# Editing a nanobody against a PemK/MazF family toxin

The target is a type II toxin-antitoxin system PemK/MazF family toxin from Micrococcales.

Target sequence: MTTMPDPQPGELWWAYLDPAVGCEQGGRRPIVVISSRRYLKTVDTLLISVPVTSVDRGWPNHVPLTGQSDVVGWAVTEQPRVLSRDRLSTPAGQVSTECLKLIRQWVHESVSD

Starting nanobody, numbered sequentially rather than by an antibody scheme: QVQLQESGGGSVQAGGSLTLSCAASGYTSSILSVGWFRQAPGKENEGVAAISIGTGGTTYADSVKGRFTISRDNAKDTVYLRMNSLKPEDTAIYYCASAVDDGSGINWFDYWGQGTQVTVSS

Backbone model:
Amino acid sequence: MTTMPDPQPGELWWAYLDPAVGCEQGGRRPIVVISSRRYLKTVDTLLISVPVTSVDRGWPNHVPLTGQSDVVGWAVTEQPRVLSRDRLSTPAGQVSTECLKLIRQWVHESVSD
Amino acid sequence: QVQLQESGGGSVQAGGSLTLSCAASGYTSSILSVGWFRQAPGKENEGVAAISIGTGGTTYADSVKGRFTISRDNAKDTVYLRMNSLKPEDTAIYYCASAVDDGSGINWFDYWGQGTQVTVSS
């Protein structure tokens, strides 16, 4: 039977996103897991993520990825997205603690007064 | 309809330098960014460096920061990866890849070259 992925906060994963997004070999794109450990433990079928772009647009809320990552790019923090865990393909490393904190700070700015 | 061709691979001793080139052809005006990736034997493909055409912004994997530099020759549709202080663990097939304007606003590397071998001996 299919083993569901067990993503952790700050991990990078290759994920299958909507077909409207351009794709190579099945449409995989990198995402950063921003869900807390508590969320991931409680909600075992979903995760909250931000997508990664390979294009630097010079915007302060597009956070360059740092850490032990196989992915080079920028986290698009204004476009957080809930994904089913079955969209995750393979792990691609982990962003640094500082990088995750900055990504979450920008997302928090979008959802809190 | 973007084609990429790498060149400049080869064998060097540890501590040495190489410069890889990635020449683009076809609809090169659609290219938004170019990146270098590598795959060592028995390992997953990993990103090495990327450059955004519009801003010139660069990003690097932590394992190559301070040793590798990505740059672009605007006149030639060519992107370079200058690799200094090479180590045996840099041994890999190196690929360039491009992300093109597809209207989505979130772009990833969909067009890939054939790869060039870099071998670093101790």

Every structure and every effect on binding described here comes from computation, not experiment.

## Trial 1: alanine 99 to glutamine

Modelling alanine 99 to glutamine gives impaired binding compared with the starting design, our first reference. Ala99, in the binder's CDR3, only grazes the target's Ser54, and the variant cannot be placed reliably on the target. A longer side chain may lack room here.

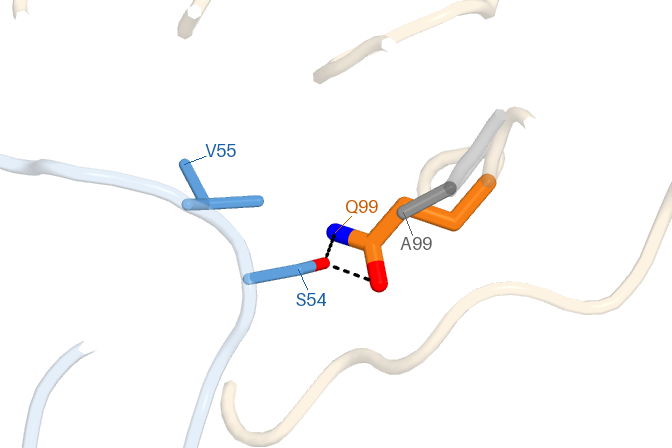
Alanine 99 to glutamine near Ser54 and Val55, with the old side chain gray, the new one orange and target residues blue. In every panel, a dashed line is a polar contact in that particular model; the description keeps to bonds found in a majority of the models.

## Trial 2: tryptophan 108 to leucine

With tryptophan 108 changed to leucine, affinity will probably decrease. This CDR3 ring nestles against the target's Trp14, Arg29, Pro30, Thr53, Ser54 and Val71. The leucine variant has no dependable binding geometry, suggesting that a smaller hydrophobic group cannot replace a broad aromatic face.

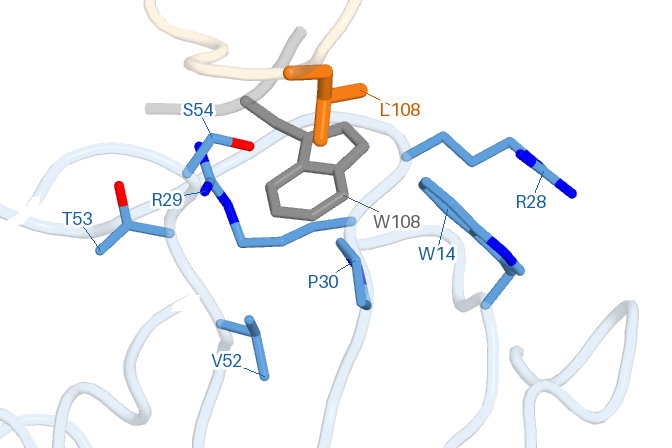
Tryptophan 108 to leucine, with target residues including Trp14, Arg29 and Pro30.

## Trial 3: asparagine 107 to arginine

Asparagine 107 to arginine is a predicted loss for binding. In CDR3, Asn107 hydrogen-bonds through its backbone to the target's Thr53 and Ser54 and through its side chain to Arg57, while touching Val55. The variant's placement is uncertain, but a long, positive side chain plausibly suits a spot beside Arg57 poorly.

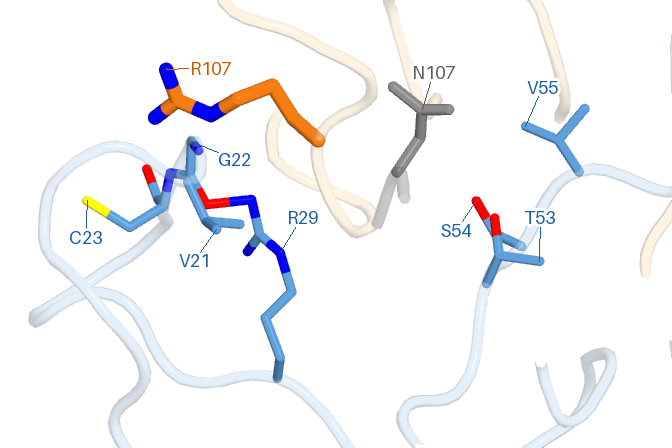
Asparagine 107 to arginine, overlaid on the earlier pose near target Arg29, Thr53, Ser54 and Val55.

## Trial 4: aspartate 110 to phenylalanine

The model reports impaired binding for aspartate 110 to phenylalanine. Asp110, in CDR3, forms a salt bridge with the target's Arg29 and touches Cys23. No trustworthy complex emerges, and the likely cost is the charge pairing, which phenylalanine cannot supply.

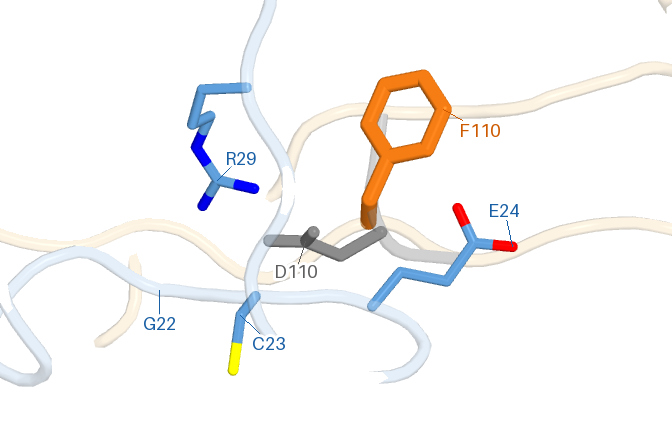
Aspartate 110 to phenylalanine, overlaid on the earlier pose near target Cys23 and Arg29.

## Trial 5: serine 52 to histidine

If serine 52 becomes histidine, affinity is expected to fall. This CDR2 serine sits against the target's Asp56 and hydrogen-bonds to its backbone. The variant finds no settled position, perhaps because a ring is too bulky for so close an approach.

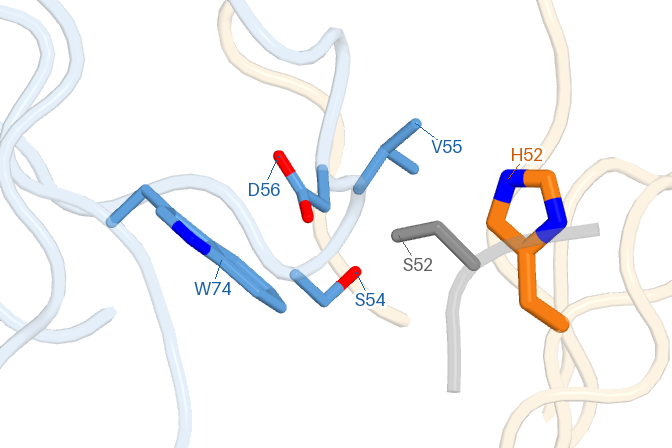
Serine 52 to histidine, with target Ser54, Val55, Asp56 and Trp74.

## Trial 6: glycine 57 to tyrosine, aspartate 110 to serine

Glycine 57 to tyrosine with aspartate 110 to serine is a computed loss, and the variant's docking is unreliable. The binder's Gly57, in CDR2, only brushes the target's Asp56. Tyrosine adds bulk there, while serine removes the charge facing the target's Arg29. Either could be responsible.

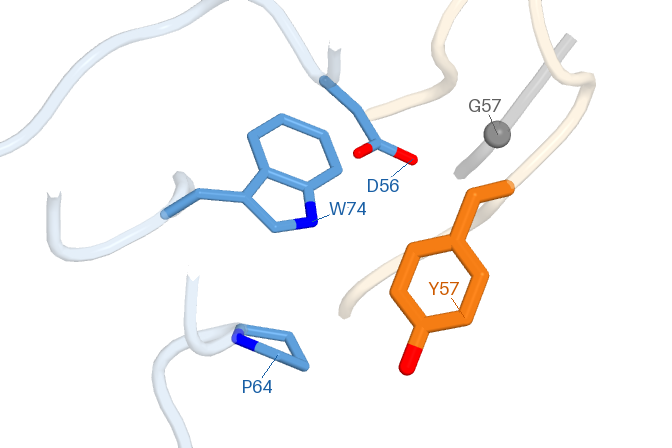
Glycine 57 to tyrosine, with target Asp56, Pro64 and Trp74.

## Trial 7: phenylalanine 109 to methionine

The prediction for phenylalanine 109 to methionine is essentially unaltered binding. Both side chains rest against the target's Ser54, so this CDR3 position seems not to require a ring. The reference keeps phenylalanine.

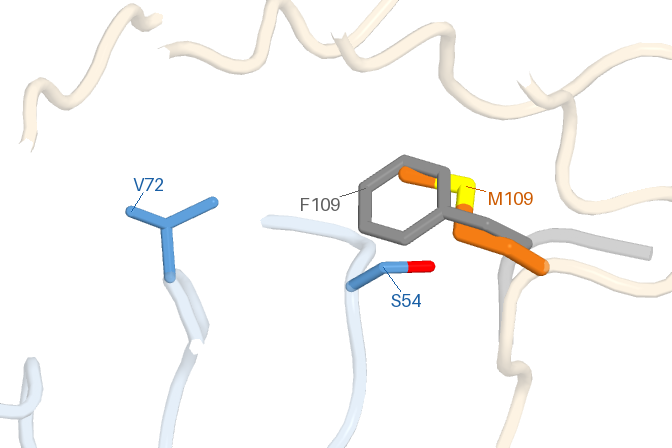
Phenylalanine 109 to methionine, with target Ser54 and Val72.

## Trial 8: serine 33 to leucine, threonine 58 to serine

With serine 33 changed to leucine and threonine 58 to serine, affinity will probably drop. Ser33, in CDR1, hydrogen-bonds to the side chain and backbone of the target's Ser54 and touches Val55, whereas Thr58, in CDR2, makes no lasting contact. Losing the Ser33 hydroxyl is a plausible cause, but the variant's geometry is unresolved and neither edit is tested alone.

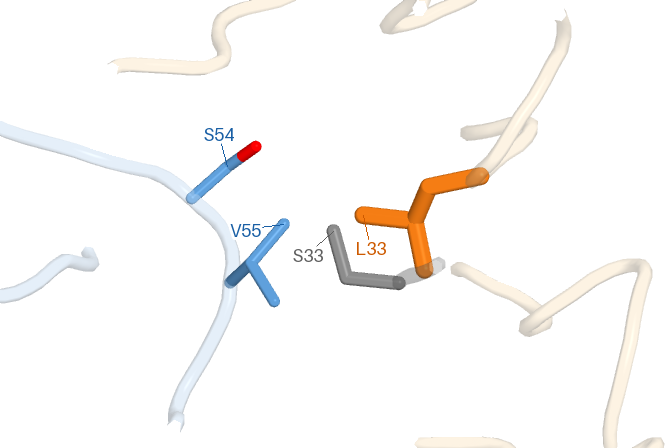
Serine 33 to leucine, with target Ser54 and Val55.

## Trial 9: serine 33 to alanine, aspartate 110 to serine

Serine 33 to alanine with aspartate 110 to serine is a modelled loss, with no reliable complex. The pair removes the hydroxyl that bonds to the target's Ser54 and the charge that meets its Arg29. Neither edit adds bulk, so missing polar interactions are likelier than crowding, though the blame cannot be divided.

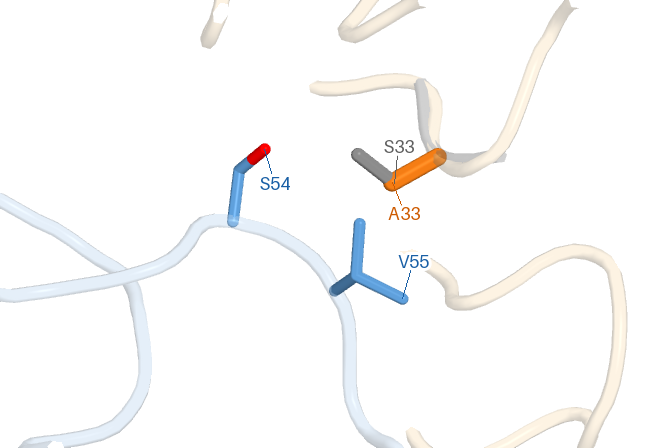
Serine 33 to alanine, overlaid on the earlier pose near target Ser54 and Val55.

## Trial 10: phenylalanine 109 to glutamine

Modelling phenylalanine 109 to glutamine gives impaired binding and an uncertain placement. Methionine, similar in size to glutamine, preserves the contact with the target's Ser54. The position therefore appears to prefer a nonpolar side chain.

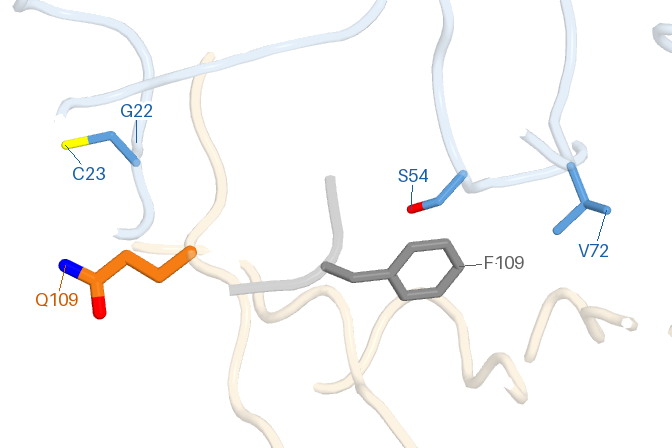
Phenylalanine 109 to glutamine, overlaid on the earlier pose near target Gly22, Cys23, Ser54 and Val72.

## Trial 11: threonine 59 to isoleucine, asparagine 107 to leucine

With threonine 59 changed to isoleucine and asparagine 107 to leucine, predicted affinity rises greatly. In CDR2, Thr59 touches the target's Val72 and Trp74, and isoleucine extends that contact to Pro64 and Gly73. Leu107 keeps the backbone bonds to the target's Ser54 and the contact with Val55, but gives up the bonds to Thr53 and Arg57. The binder's Ser33 also loses its bond to the Ser54 side chain.

Better burial of nonpolar surface may outweigh these losses, although neither edit can be credited alone. Both enter the new reference.

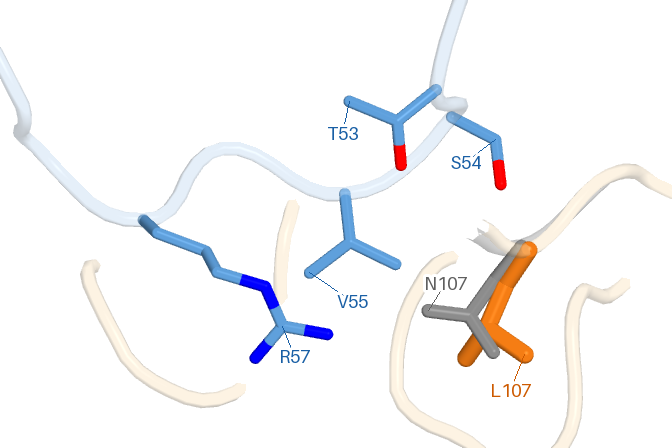
Asparagine 107 to leucine, with target Thr53, Ser54, Val55 and Arg57.

## Trial 12: tryptophan 108 to tyrosine

Tryptophan 108 to tyrosine is a predicted gain for binding. Tyrosine gives up the target's Val71 but still meets Trp14, Arg29, Pro30, Val52, Thr53 and Ser54. It also hydrogen-bonds to the Val72 backbone, so the benefit plausibly comes from keeping an aromatic face while adding a well-placed hydroxyl.

Elsewhere, the binder's Ser33 regains its bond to Ser54, Ile59 leaves Val72, and the backbones of Gly105 and Leu107 lose bonds to the target's Arg57 and Ser54 side chains, respectively. Tyr108 joins the reference.

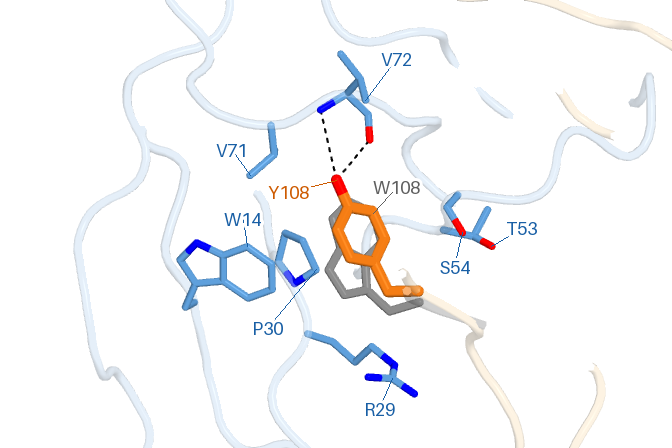
Tryptophan 108 to tyrosine, with target residues including Trp14, Arg29, Pro30 and Val72.

## Trial 13: threonine 55 to tryptophan, isoleucine 106 to glutamine

The model reports impaired binding for threonine 55 to tryptophan with isoleucine 106 to glutamine. In CDR2, Trp55 lies along the target's Asp56, Arg57 and Gly58 and still bonds to the Asp56 side chain, but loses threonine's bond to that residue's backbone.

In CDR3, Ile106 touches the target's Pro51, Thr53 and Val76, and its backbone bonds to Arg29. Gln106 trades all this for contact with Gln79. The binder's Tyr108 also slips off Arg29, while Leu107 regains a bond to Ser54. Either edit could drive the decline.

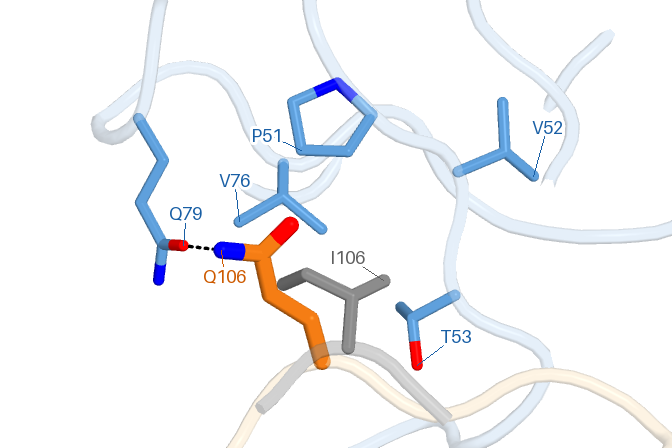
Isoleucine 106 to glutamine, with target Pro51, Thr53, Val76 and Gln79.

## Trial 14: leucine 107 to tryptophan, tyrosine 108 to valine

With leucine 107 changed to tryptophan and tyrosine 108 to valine, affinity will probably fall sharply. No credible complex emerges. Tryptophan may crowd the place where Leu107 meets the target's Thr53, Ser54 and Val55, while valine lacks both the ring and the hydroxyl of Tyr108. Their effects cannot be separated.

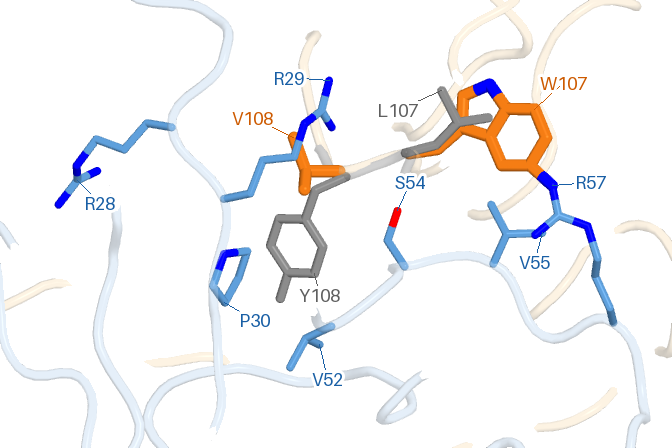
Leucine 107 to tryptophan and tyrosine 108 to valine, with target residues including Arg29, Pro30, Ser54 and Val55.

## Trial 15: serine 104 to leucine

Serine 104 to leucine is computed to be roughly binding-neutral. This CDR3 serine only skims the target's Arg29, and leucine finds no consistent partner, so the position seems peripheral. The reference keeps serine.

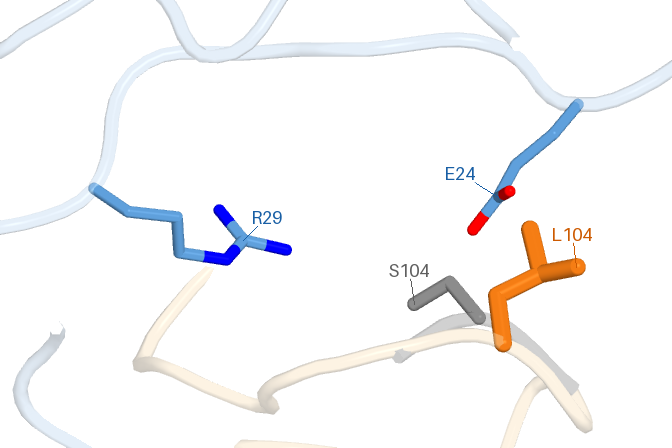
Serine 104 to leucine, with target Glu24 and Arg29.

## Trial 16: tyrosine 108 to serine

The prediction for tyrosine 108 to serine is severely impaired binding, with no dependable geometry. Serine has a hydroxyl, but is probably too short to cover the target's Trp14, Arg29 and Pro30 or reach the Val72 backbone. As with leucine, the missing ring looks decisive.

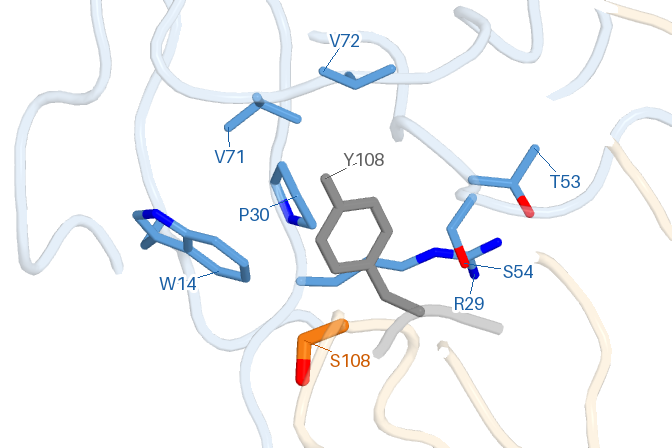
Tyrosine 108 to serine, with target residues including Trp14, Arg29, Pro30 and Val72.

## Trial 17: isoleucine 106 to glycine

If isoleucine 106 becomes glycine, affinity will probably stay about the same. The backbone bond to the target's Arg29 survives, but contacts with Pro51, Thr53 and Val76 vanish. The binder's Leu107 also loses backbone bonds to Thr53 and Ser54, and Ser33 leaves Val55. The contacts do not explain why this costs so little. The reference keeps isoleucine.

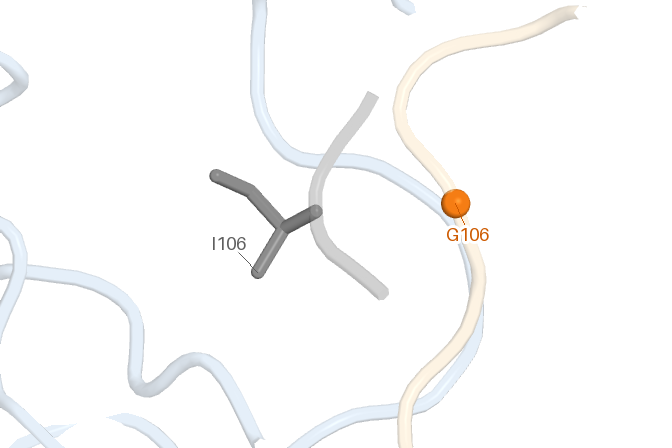
Isoleucine 106 to glycine, with the old binder overlaid on the new pose and no target residue near enough to draw.

## The resulting design

The best design comes from trial 12 and carries Ile59, Leu107 and Tyr108. It is predicted to bind far better than the start, with a confidently modelled interface.

Final sequence: QVQLQESGGGSVQAGGSLTLSCAASGYTSSILSVGWFRQAPGKENEGVAAISIGTGGTIYADSVKGRFTISRDNAKDTVYLRMNSLKPEDTAIYYCASAVDDGSGILYFDYWGQGTQVTVSS

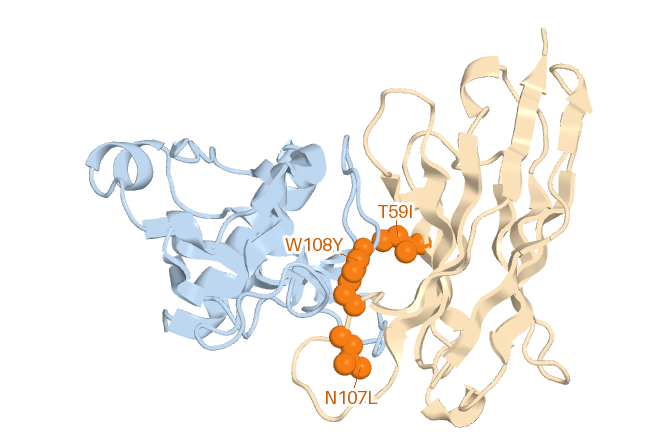
The whole final complex, with the target pale blue, the binder pale orange and side chains that differ from the start as orange spheres.

## What this target wants from a binder

The predictions favor an aromatic residue at binder position 108, against the target's Trp14, Arg29 and Pro30, with tyrosine the best of those tried. They favor isoleucine at 59 together with leucine at 107, facing the target's Pro64 and Trp74 and its Val55, respectively. Position 109 suits a nonpolar side chain, either phenylalanine or methionine.

Around this core, they favor keeping Asp110 opposite the target's Arg29 and small hydroxyl residues along its Ser54 to Arg57 loop. Among these, Ser52 has direct support, whereas Ser33 and Thr55 are changed only alongside other edits. Position 104 tolerates leucine and 106 tolerates glycine, without predicted gain.

The models argue against removing the ring at 108 or the charge at 110, and against histidine at 52, glutamine at 99 or 109, and arginine at 107.